The target is a DUF302 domain-containing protein from Acidiphilium acidophilum.

Target sequence: MNKFNRWAVAGIAVSGLTIGVASAGTIYEVAIPTPAAKVMPELKKALGQNHFKVFTKVDILKRVKAKVSALHITNFNTPGFSNVTAVIFCSPVYFNKLLDADSKAASVCPLSVTVYSLKGKTEIAYPERGPMIEGTSAHAVGLQIDKSVMAALDSIPGAKAAD

Starting binder: SAFAELLNLLNRMYEKGKISPKTYAMMLFTALAAEAFRYGDDGDDEEDASDPAVFAMSSQDFAAALPQFRKENGDEEEVREFESLFRRMLQ

Co-folded model of the target and the binder:
């Protein structure tokens, strides 16, 4: 039976043996009609205004290109992305609130968004955390985090909710 | 390699219109994180994708994206092949 990842709610498994819950996966997305170079400073500013701190960025496209070259793979970037970046962040305030509500919720942080660009336009995809911790004492805090991240994304100049 | 096979599968799904750019981008992140965690990454130290925390993060993102991926693709065997390749990358 192709059970859909019941363990995916935990999201903590290093081995990737996660089983998804049908209600666990909700992606919030905004589209901005400008290149990533203009979006990234505004994203960092917007997250900071909502009490999030960016810890690191992973240039996914650059790193996959390096692996592809070593493995003799061609044409891996079929969509033609000019940028694919993971931005990793959290908030000490929200982290403390999660721990106060449920010590098992510590795994909610860090958070990420995936930033990708096509044809001079940039989109940002946020995998929501509230649905992943439904049924825990931290669920309400998880929903607060999601609202704050979505508010940050919505505040980026030119951002519009994407379907 | 399993990474190469997974990338080829992801490209074919996109070419057939079976996944969105969003899904492609998120699954690219998860594939990179798993490969870097298992076999290391030759990138500079500031962007070390082999960090276990980066892999744990991408596993959360994979779990969040998987329902959308299954819905977009619609082919249960192809989705199972993708999941199988992902698991092989971790062995």
């Amino acid at each position: 039976m192709n059970k859909f990842n019941r363990w995916a709610v935990a999201g903590i498994a290093v081995s990737g043996l996660t089983i998804g819950v049908a209600s666990a996966g909700t992606i919030y997305e905004v589209a901005i009609p400008t290149p990533a170079a203009k979006v990234m400073p505004e994203l960092k500013k917007a997250l900071g205004q909502n009490h999030f701190k960016v810890f690191t960025k992973v240039d996914i496209l650059k790193r996959v290109k390096a692996k592809v070259s070593a493995l003799h793979i061609t044409n891996f970037n079929t969509p033609g992305f000019s940028n694919v970046t993971a931005v990793i962040f959290c908030s000490p305030v929200y982290f403390n609130k999660l721990l106060d509500a449920d010590s098992k919720a510590a795994s909610v942080c860090p958070l990420s968004v995936t930033v990708y660009s096509l044809k001079g336009k940039t989109e940002i995809a946020y995998p929501e955390r509230g649905p992943m911790i439904e049924g825990t004492s931290a669920h309400a805090v998880g929903l607060q985090i999601d609202k704050s991240v979505m508010a940050a994304l919505d505040s980026i100049p030119g951002a519009k909710a994407a379907d | 390699s399993a990474f190469a096979e997974l990338l080829n599968l992801l490209n074919r799904m996109y070419e057939k219109g079976k996944i969105s750019p969003k899904t492609y981008a998120m699954m690219l992140f998860t594939a990179l994180a798993a490969e870097a965690f298992r076999y290391g990454d030759d990138g500079d130290d500031e962007e070390d994708a082999s960090d276990p925390a980066v892999f744990a993060m991408s596993s959360q993102d994979f779990a969040a994206a998987l329902p959308q991926f299954r819905k977009e693709n619609g082919d249960e065997e192809e989705v199972r092949e993708f999941e199988s390749l992902f698991r092989r990358m971790l062995q």

Every structure and outcome here is a model's prediction, untested by experiment.

## Variant 1

Problem: In binder helix 4, Asp61 hydrogen-bonds to target Ser112, touches Pro127 and forms a salt bridge with Arg129. Make a call on aspartate 61 to glycine: keep, cut or indifferent?

Solution: Cut; predicted binding worsens. No reliable pose emerges, probably because glycine has no side chain to supply these polar links.

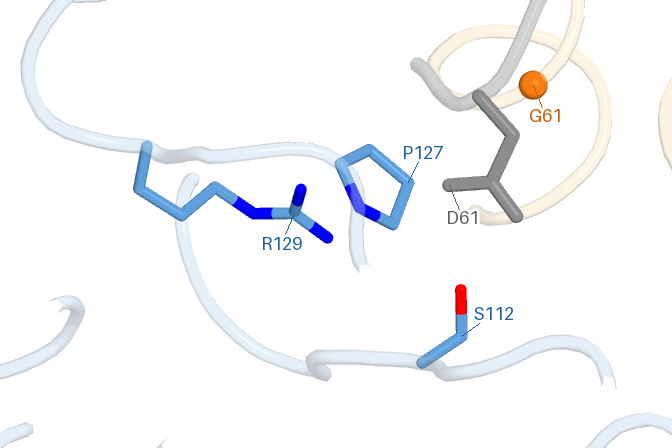
Aspartate 61 to glycine, with old side chains gray, new ones orange, and target Ser112, Pro127 and Arg129 blue. The close-ups each come from a single predicted structure, whose polar contacts are dashed; the text goes by what most predictions agree on, which may be fewer bonds.

## Variant 2

Problem: Tyr14 (helix 1) touches target Thr78 and Pro79; Leu28 (helix 2) touches target Ile60 and Val64. Pick the word for binding with tyrosine 14 to methionine plus leucine 28 to phenylalanine: stronger or weaker?

Solution: Weaker, by prediction, with an uncertain pose. Phenylalanine may crowd its hydrophobic site, but either substitution could be responsible.

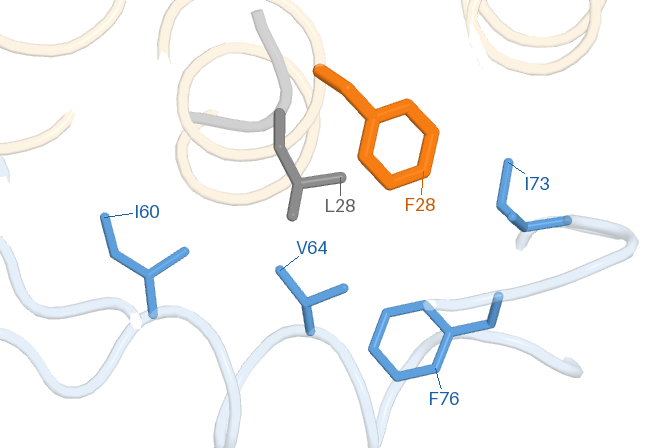
Leucine 28 to phenylalanine, near target Ile60, Val64 and Phe76.

## Variant 3

Problem: Asp41, in a binder loop, forms a salt bridge with target Arg63. Would aspartate 41 to glutamate make a stronger or weaker candidate?

Solution: Neither; it is predicted to be equivalent. Glutamate makes no lasting target contact, suggesting this bridge is dispensable.

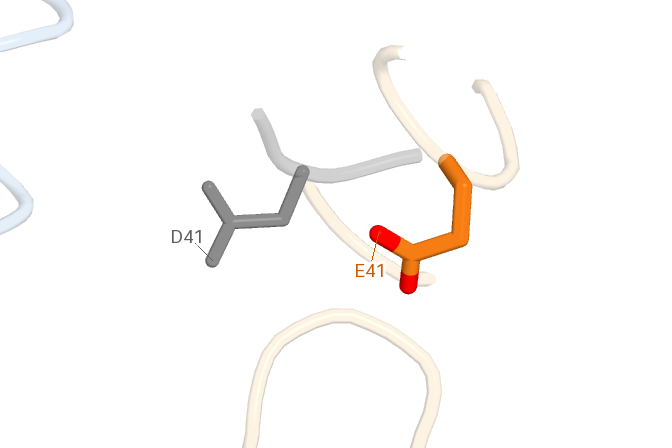
Aspartate 41 to glutamate, with the old binder overlaid on the new pose.

## Variant 4

Problem: Tyr24 (helix 2) rests against target Pro79 and Phe81. Keep, cut or indifferent on tyrosine 24 to arginine?

Solution: Cut; predicted binding worsens sharply. The model cannot place the binder reliably. A flexible, charged side chain probably suits these nonpolar rings poorly.

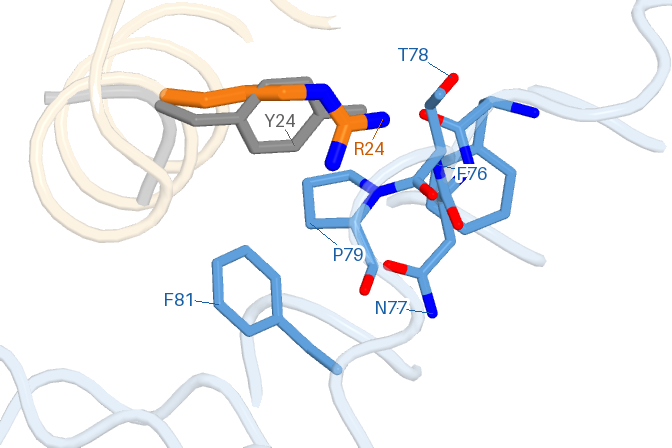
Tyrosine 24 to arginine, overlaid on the earlier pose near target Pro79 and Phe81.

## Variant 5

Problem: Phe62 (helix 4) has no stable target contact, while Glu76 (helix 5) hydrogen-bonds to target Asn2. Is binding stronger or weaker with phenylalanine 62 to methionine plus glutamate 76 to aspartate?

Solution: Weaker, the model predicts. Neither new residue holds the target, and the pose shifts. Aspartate may be too short, or methionine may unsettle the binder's fold; the pair cannot be separated.

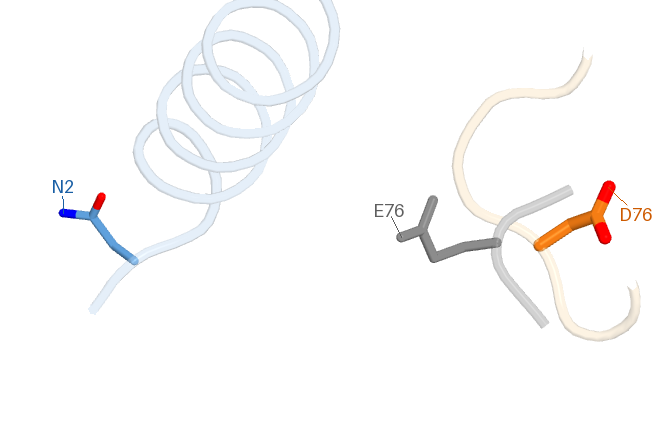
Glutamate 76 to aspartate, with target Asn2.

## Variant 6

Problem: Tyr14 lies against target Thr78 and Pro79. Would tyrosine 14 to valine alone make a stronger or weaker candidate?

Solution: Neither; predicted binding is similar, so the starting binder remains the current lead. Valine retains Pro79, and a shifted pose brings binder Leu7 to target Val64. The aromatic ring appears optional.

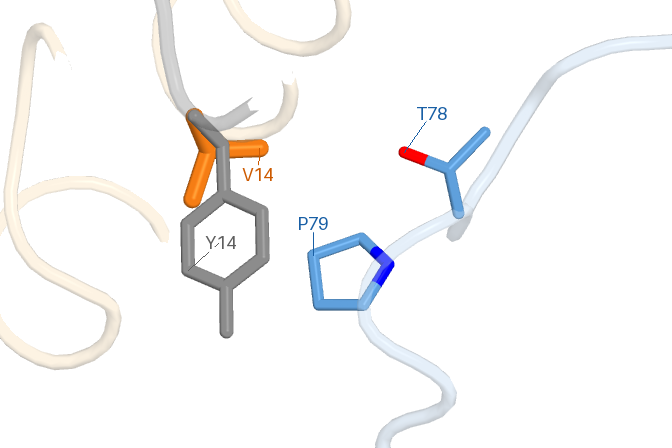
Tyrosine 14 to valine, beside target Thr78 and Pro79.

## Variant 7

Problem: Phe29 (helix 2) contacts target Ile60 and Ala86. What is your call on phenylalanine 29 to glutamine: keep, cut or indifferent?

Solution: Keep; predicted binding improves, making this the current lead. The pose shifts, and glutamine retains both contacts while hydrogen-bonding to target Ser112 and Thr114. Its amide probably satisfies hydroxyl groups that phenylalanine cannot.

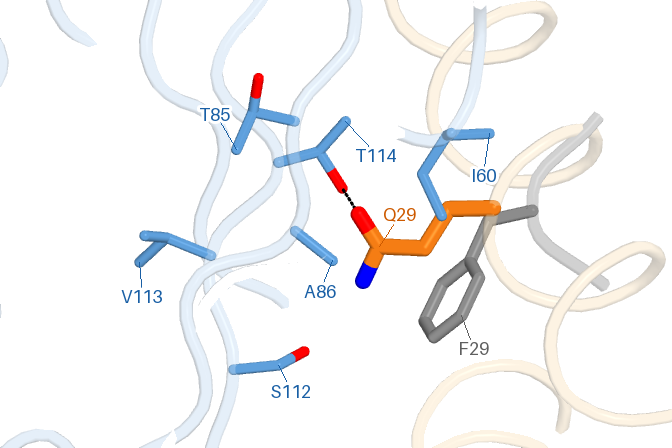
Phenylalanine 29 to glutamine, among target Ile60, Ala86, Ser112 and Thr114.

## Variant 8

Problem: The binder's new Gln29 touches target Ile60 and Ala86 and hydrogen-bonds to Ser112 and Thr114. Choose the word for binding with glutamine 29 to isoleucine: stronger or weaker?

Solution: Much weaker, by prediction. Isoleucine keeps the nonpolar contacts and adds target Val84, but forms neither hydrogen bond. Extra hydrophobic contact apparently cannot replace polar pairing here.

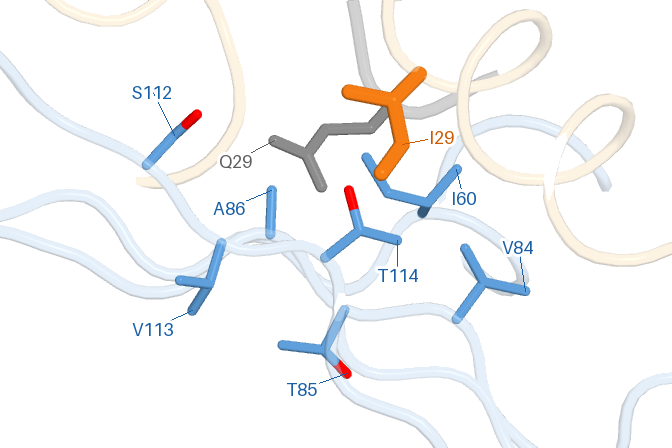
Glutamine 29 to isoleucine, near target Val84, Ser112 and Thr114.

## Variant 9

Problem: Lys22 (helix 2) lies along target Ile27 and Tyr116 and forms a salt bridge with Glu29. Would lysine 22 to isoleucine make a stronger or weaker candidate?

Solution: Far weaker, the model suggests. Isoleucine touches the same residues plus target Ala125, but the bridge is gone. Leaving the target's carboxylate beside a nonpolar group is the likely cost.

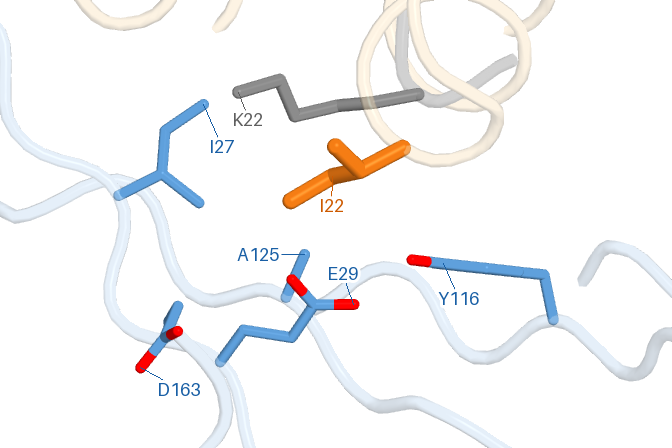
Lysine 22 to isoleucine, with target Ile27, Glu29, Tyr116 and Ala125.

## Variant 10

Problem: Ala49 (helix 3) touches target Arg63. Keep, cut or indifferent on alanine 49 to leucine?

Solution: Keep; predicted binding improves, and this becomes the current lead. Leucine retains Arg63 and reaches target Val58, probably covering hydrophobic surface that alanine is too small to reach.

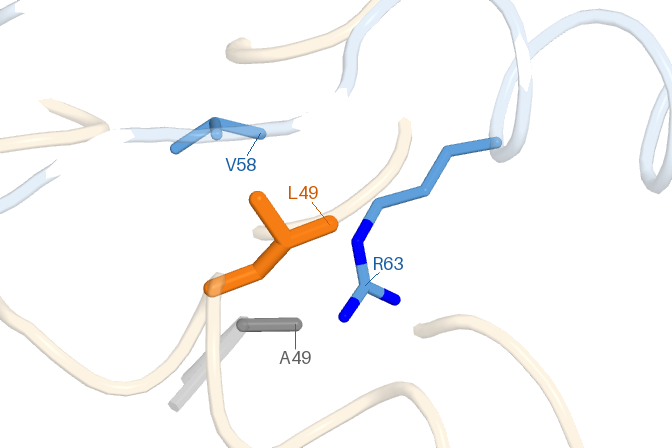
Alanine 49 to leucine, beside target Val58 and Arg63.

## Variant 11

Problem: In the current lead, Glu15 (helix 1) hydrogen-bonds to target Asn75 and touches Thr78. Is binding stronger or weaker with glutamate 15 to tyrosine?

Solution: Much weaker, as modelled. Tyrosine only grazes Thr78 and loses the Asn75 bond, while binder Gln29 loses its bond to target Ser112. The rigid ring may fit this loop poorly and disturb contacts farther away.

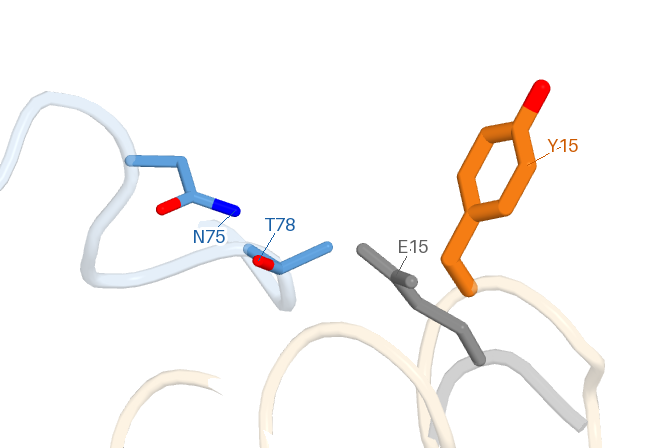
Glutamate 15 to tyrosine, near target Asn75 and Thr78.

## Variant 12

Problem: The ring of binder Tyr24 meets target Pro79 and Phe81. Would tyrosine 24 to valine make a stronger or weaker candidate?

Solution: Weaker, the prediction says. Valine retains both contacts, but binder Leu28 leaves target Ile60, Val64 and Phe76 for Phe81. Tyrosine's broad ring may help hold the neighboring hydrophobic contacts in place.

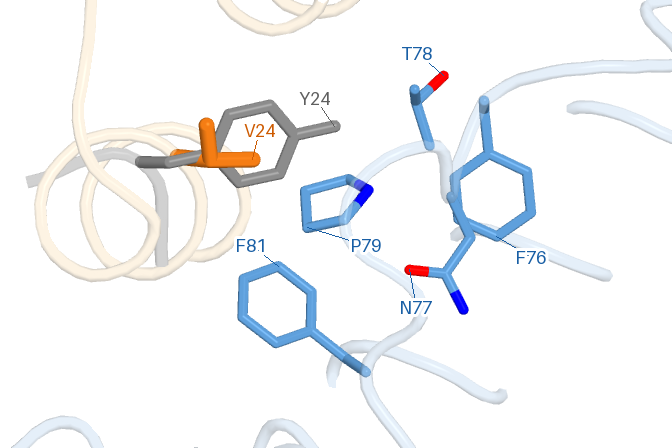
Tyrosine 24 to valine, with target Phe76, Pro79 and Phe81.

## Variant 13

Problem: Binder Gln29 spans target Ile60, Ala86, Ser112 and Thr114. Make a call on glutamine 29 to asparagine: keep, cut or indifferent?

Solution: Cut; predicted binding worsens. Asparagine keeps Ile60 and the Thr114 hydrogen bond but loses Ala86 and Ser112. The same amide on a shorter side chain seems unable to span the site.

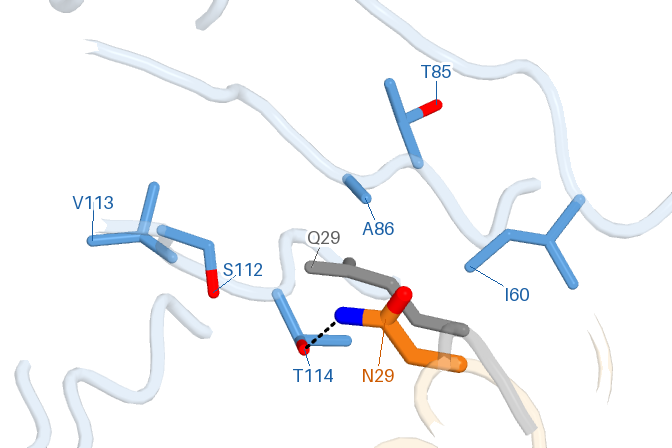
Glutamine 29 to asparagine, among target Ile60, Ala86, Ser112 and Thr114.

## Variant 14

Problem: Binder Glu15 contacts target Thr78 and hydrogen-bonds to Asn75. Pick the word for binding with glutamate 15 to arginine: stronger or weaker?

Solution: Neither; about equal by prediction, so the current lead stays. Arginine keeps Thr78 without the Asn75 bond. Neither that bond nor the negative charge seems essential, which points to shape as tyrosine's problem.

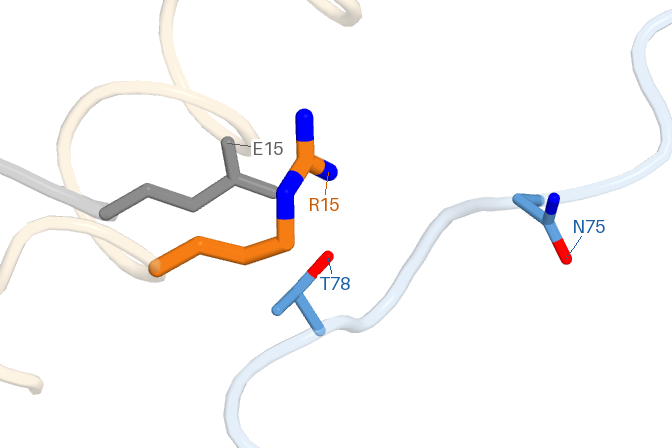
Glutamate 15 to arginine, near target Asn75 and Thr78.

## Variant 15

Problem: Asp48 (helix 3) only brushes target Thr56, and Pro67 (helix 4) touches target Thr26. Would aspartate 48 to tyrosine plus proline 67 to alanine make a stronger or weaker candidate?

Solution: Stronger, the model predicts, and both enter the current lead. Tyrosine lies against target Phe55 and Thr56, alanine meets target Ala24, and binder Asp45 gains a salt bridge with target Arg63. Aromatic contact and a more regular helix could each help, but neither is tested alone.

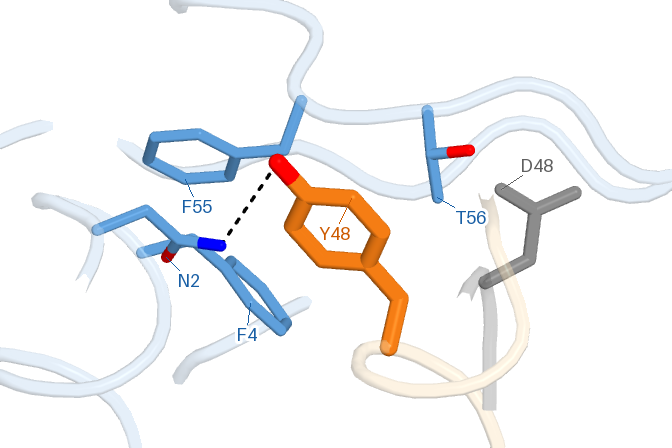
Aspartate 48 to tyrosine near target Phe55 and Thr56, with the old binder overlaid on the new pose.

## Variant 16

Problem: Arg87 (helix 5) makes no lasting target contact. Keep, cut or indifferent on arginine 87 to aspartate?

Solution: Cut; predicted binding worsens. Aspartate also makes none, yet the pose shifts, separating binder Asp45 from target Val58 and Arg63, and binder Tyr48 from target Phe55. Direct contacts do not explain this; the charge reversal may disturb the binder itself.

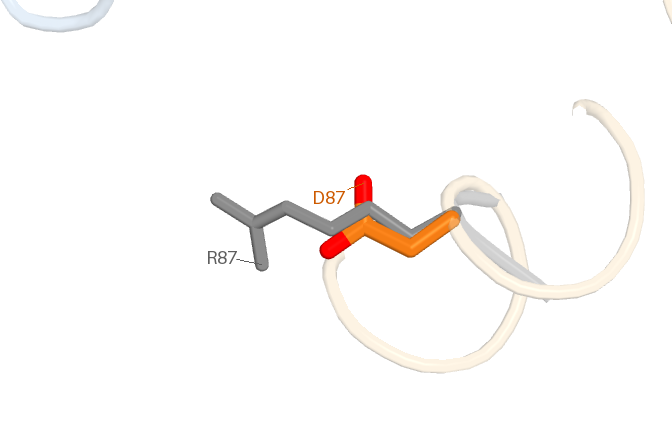
Arginine 87 to aspartate, with no target residue close enough to draw.

## Variant 17

Problem: Binder Asp61 still engages target Ser112, Pro127 and Arg129. Is binding stronger or weaker with aspartate 61 to glycine in the current lead?

Solution: Far weaker, by prediction. Glycine has no stable target contact and the pose shifts. Binder Gln29 loses its bond to target Ser112, and binder Met26 leaves target Ala125 and Pro127. Aspartate probably anchors this whole region.

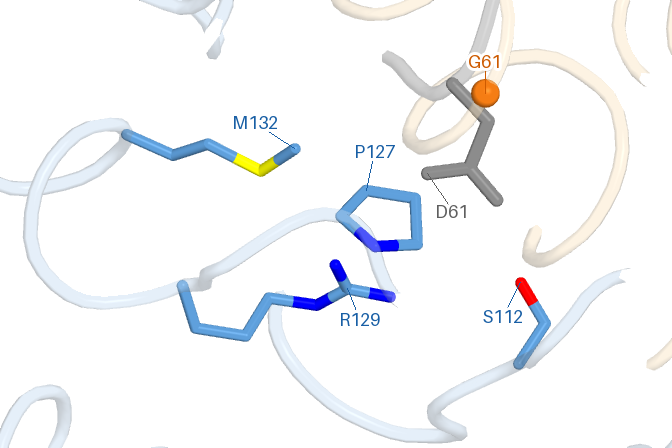
Aspartate 61 to glycine, with target Ser112, Pro127 and Arg129.

## Variant 18

Problem: Ala64 (helix 4) lightly touches target Gly25, Ile27, Pro127 and Met132. Would alanine 64 to valine make a stronger or weaker candidate?

Solution: Weaker, as modelled. Valine meets Gly25, Ile27 and Pro127 more fully, but binder Met26 loses target Ala125. The branched side chain may crowd the site or suit the helix less well.

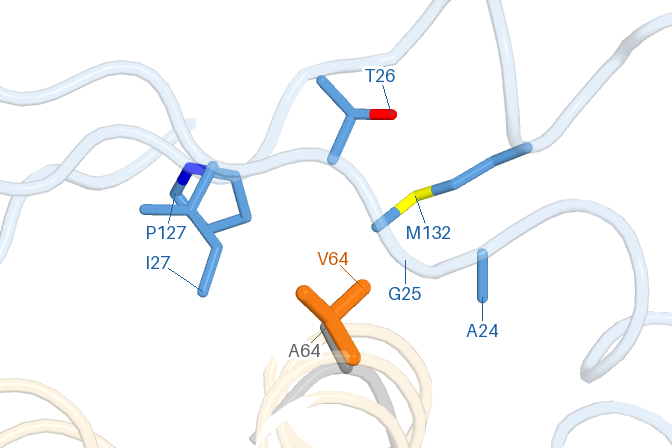
Alanine 64 to valine, among target Gly25, Ile27, Pro127 and Met132.

## The final design

The best design is variant 15, which combines phenylalanine 29 to glutamine, aspartate 48 to tyrosine, alanine 49 to leucine and proline 67 to alanine. It is predicted to bind far better than the starting binder, with a confidently modelled interface.

Final binder: SAFAELLNLLNRMYEKGKISPKTYAMMLQTALAAEAFRYGDDGDDEEYLSDPAVFAMSSQDFAAALAQFRKENGDEEEVREFESLFRRMLQ

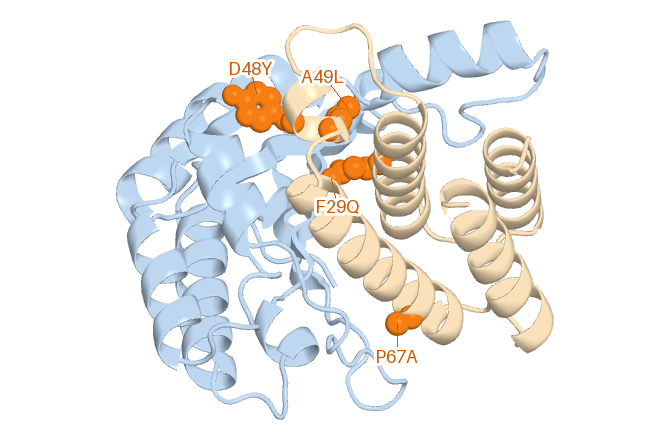
The final complex, with the target pale blue, the binder pale orange and the changed side chains as orange spheres.

## What this target wants

The predictions favor well-matched polar anchors: binder Gln29 reaching target Ser112 and Thr114, binder Asp61 pairing with target Ser112 and Arg129, and binder Lys22 pairing with target Glu29.

Around these, they favor an aromatic ring at binder position 24 against target Pro79 and Phe81, and leucine at 49 against target Val58. Tyrosine at 48 and alanine at 67 are supported only together. Binder positions 14, 15 and 41 tolerate valine, arginine and glutamate, respectively.

The predictions argue against removing or shortening the polar anchors, or trading them for hydrophobic contact. They also disfavor arginine or valine at binder position 24, tyrosine at 15, valine at 64 and aspartate at 87, even though that last position lies away from the target.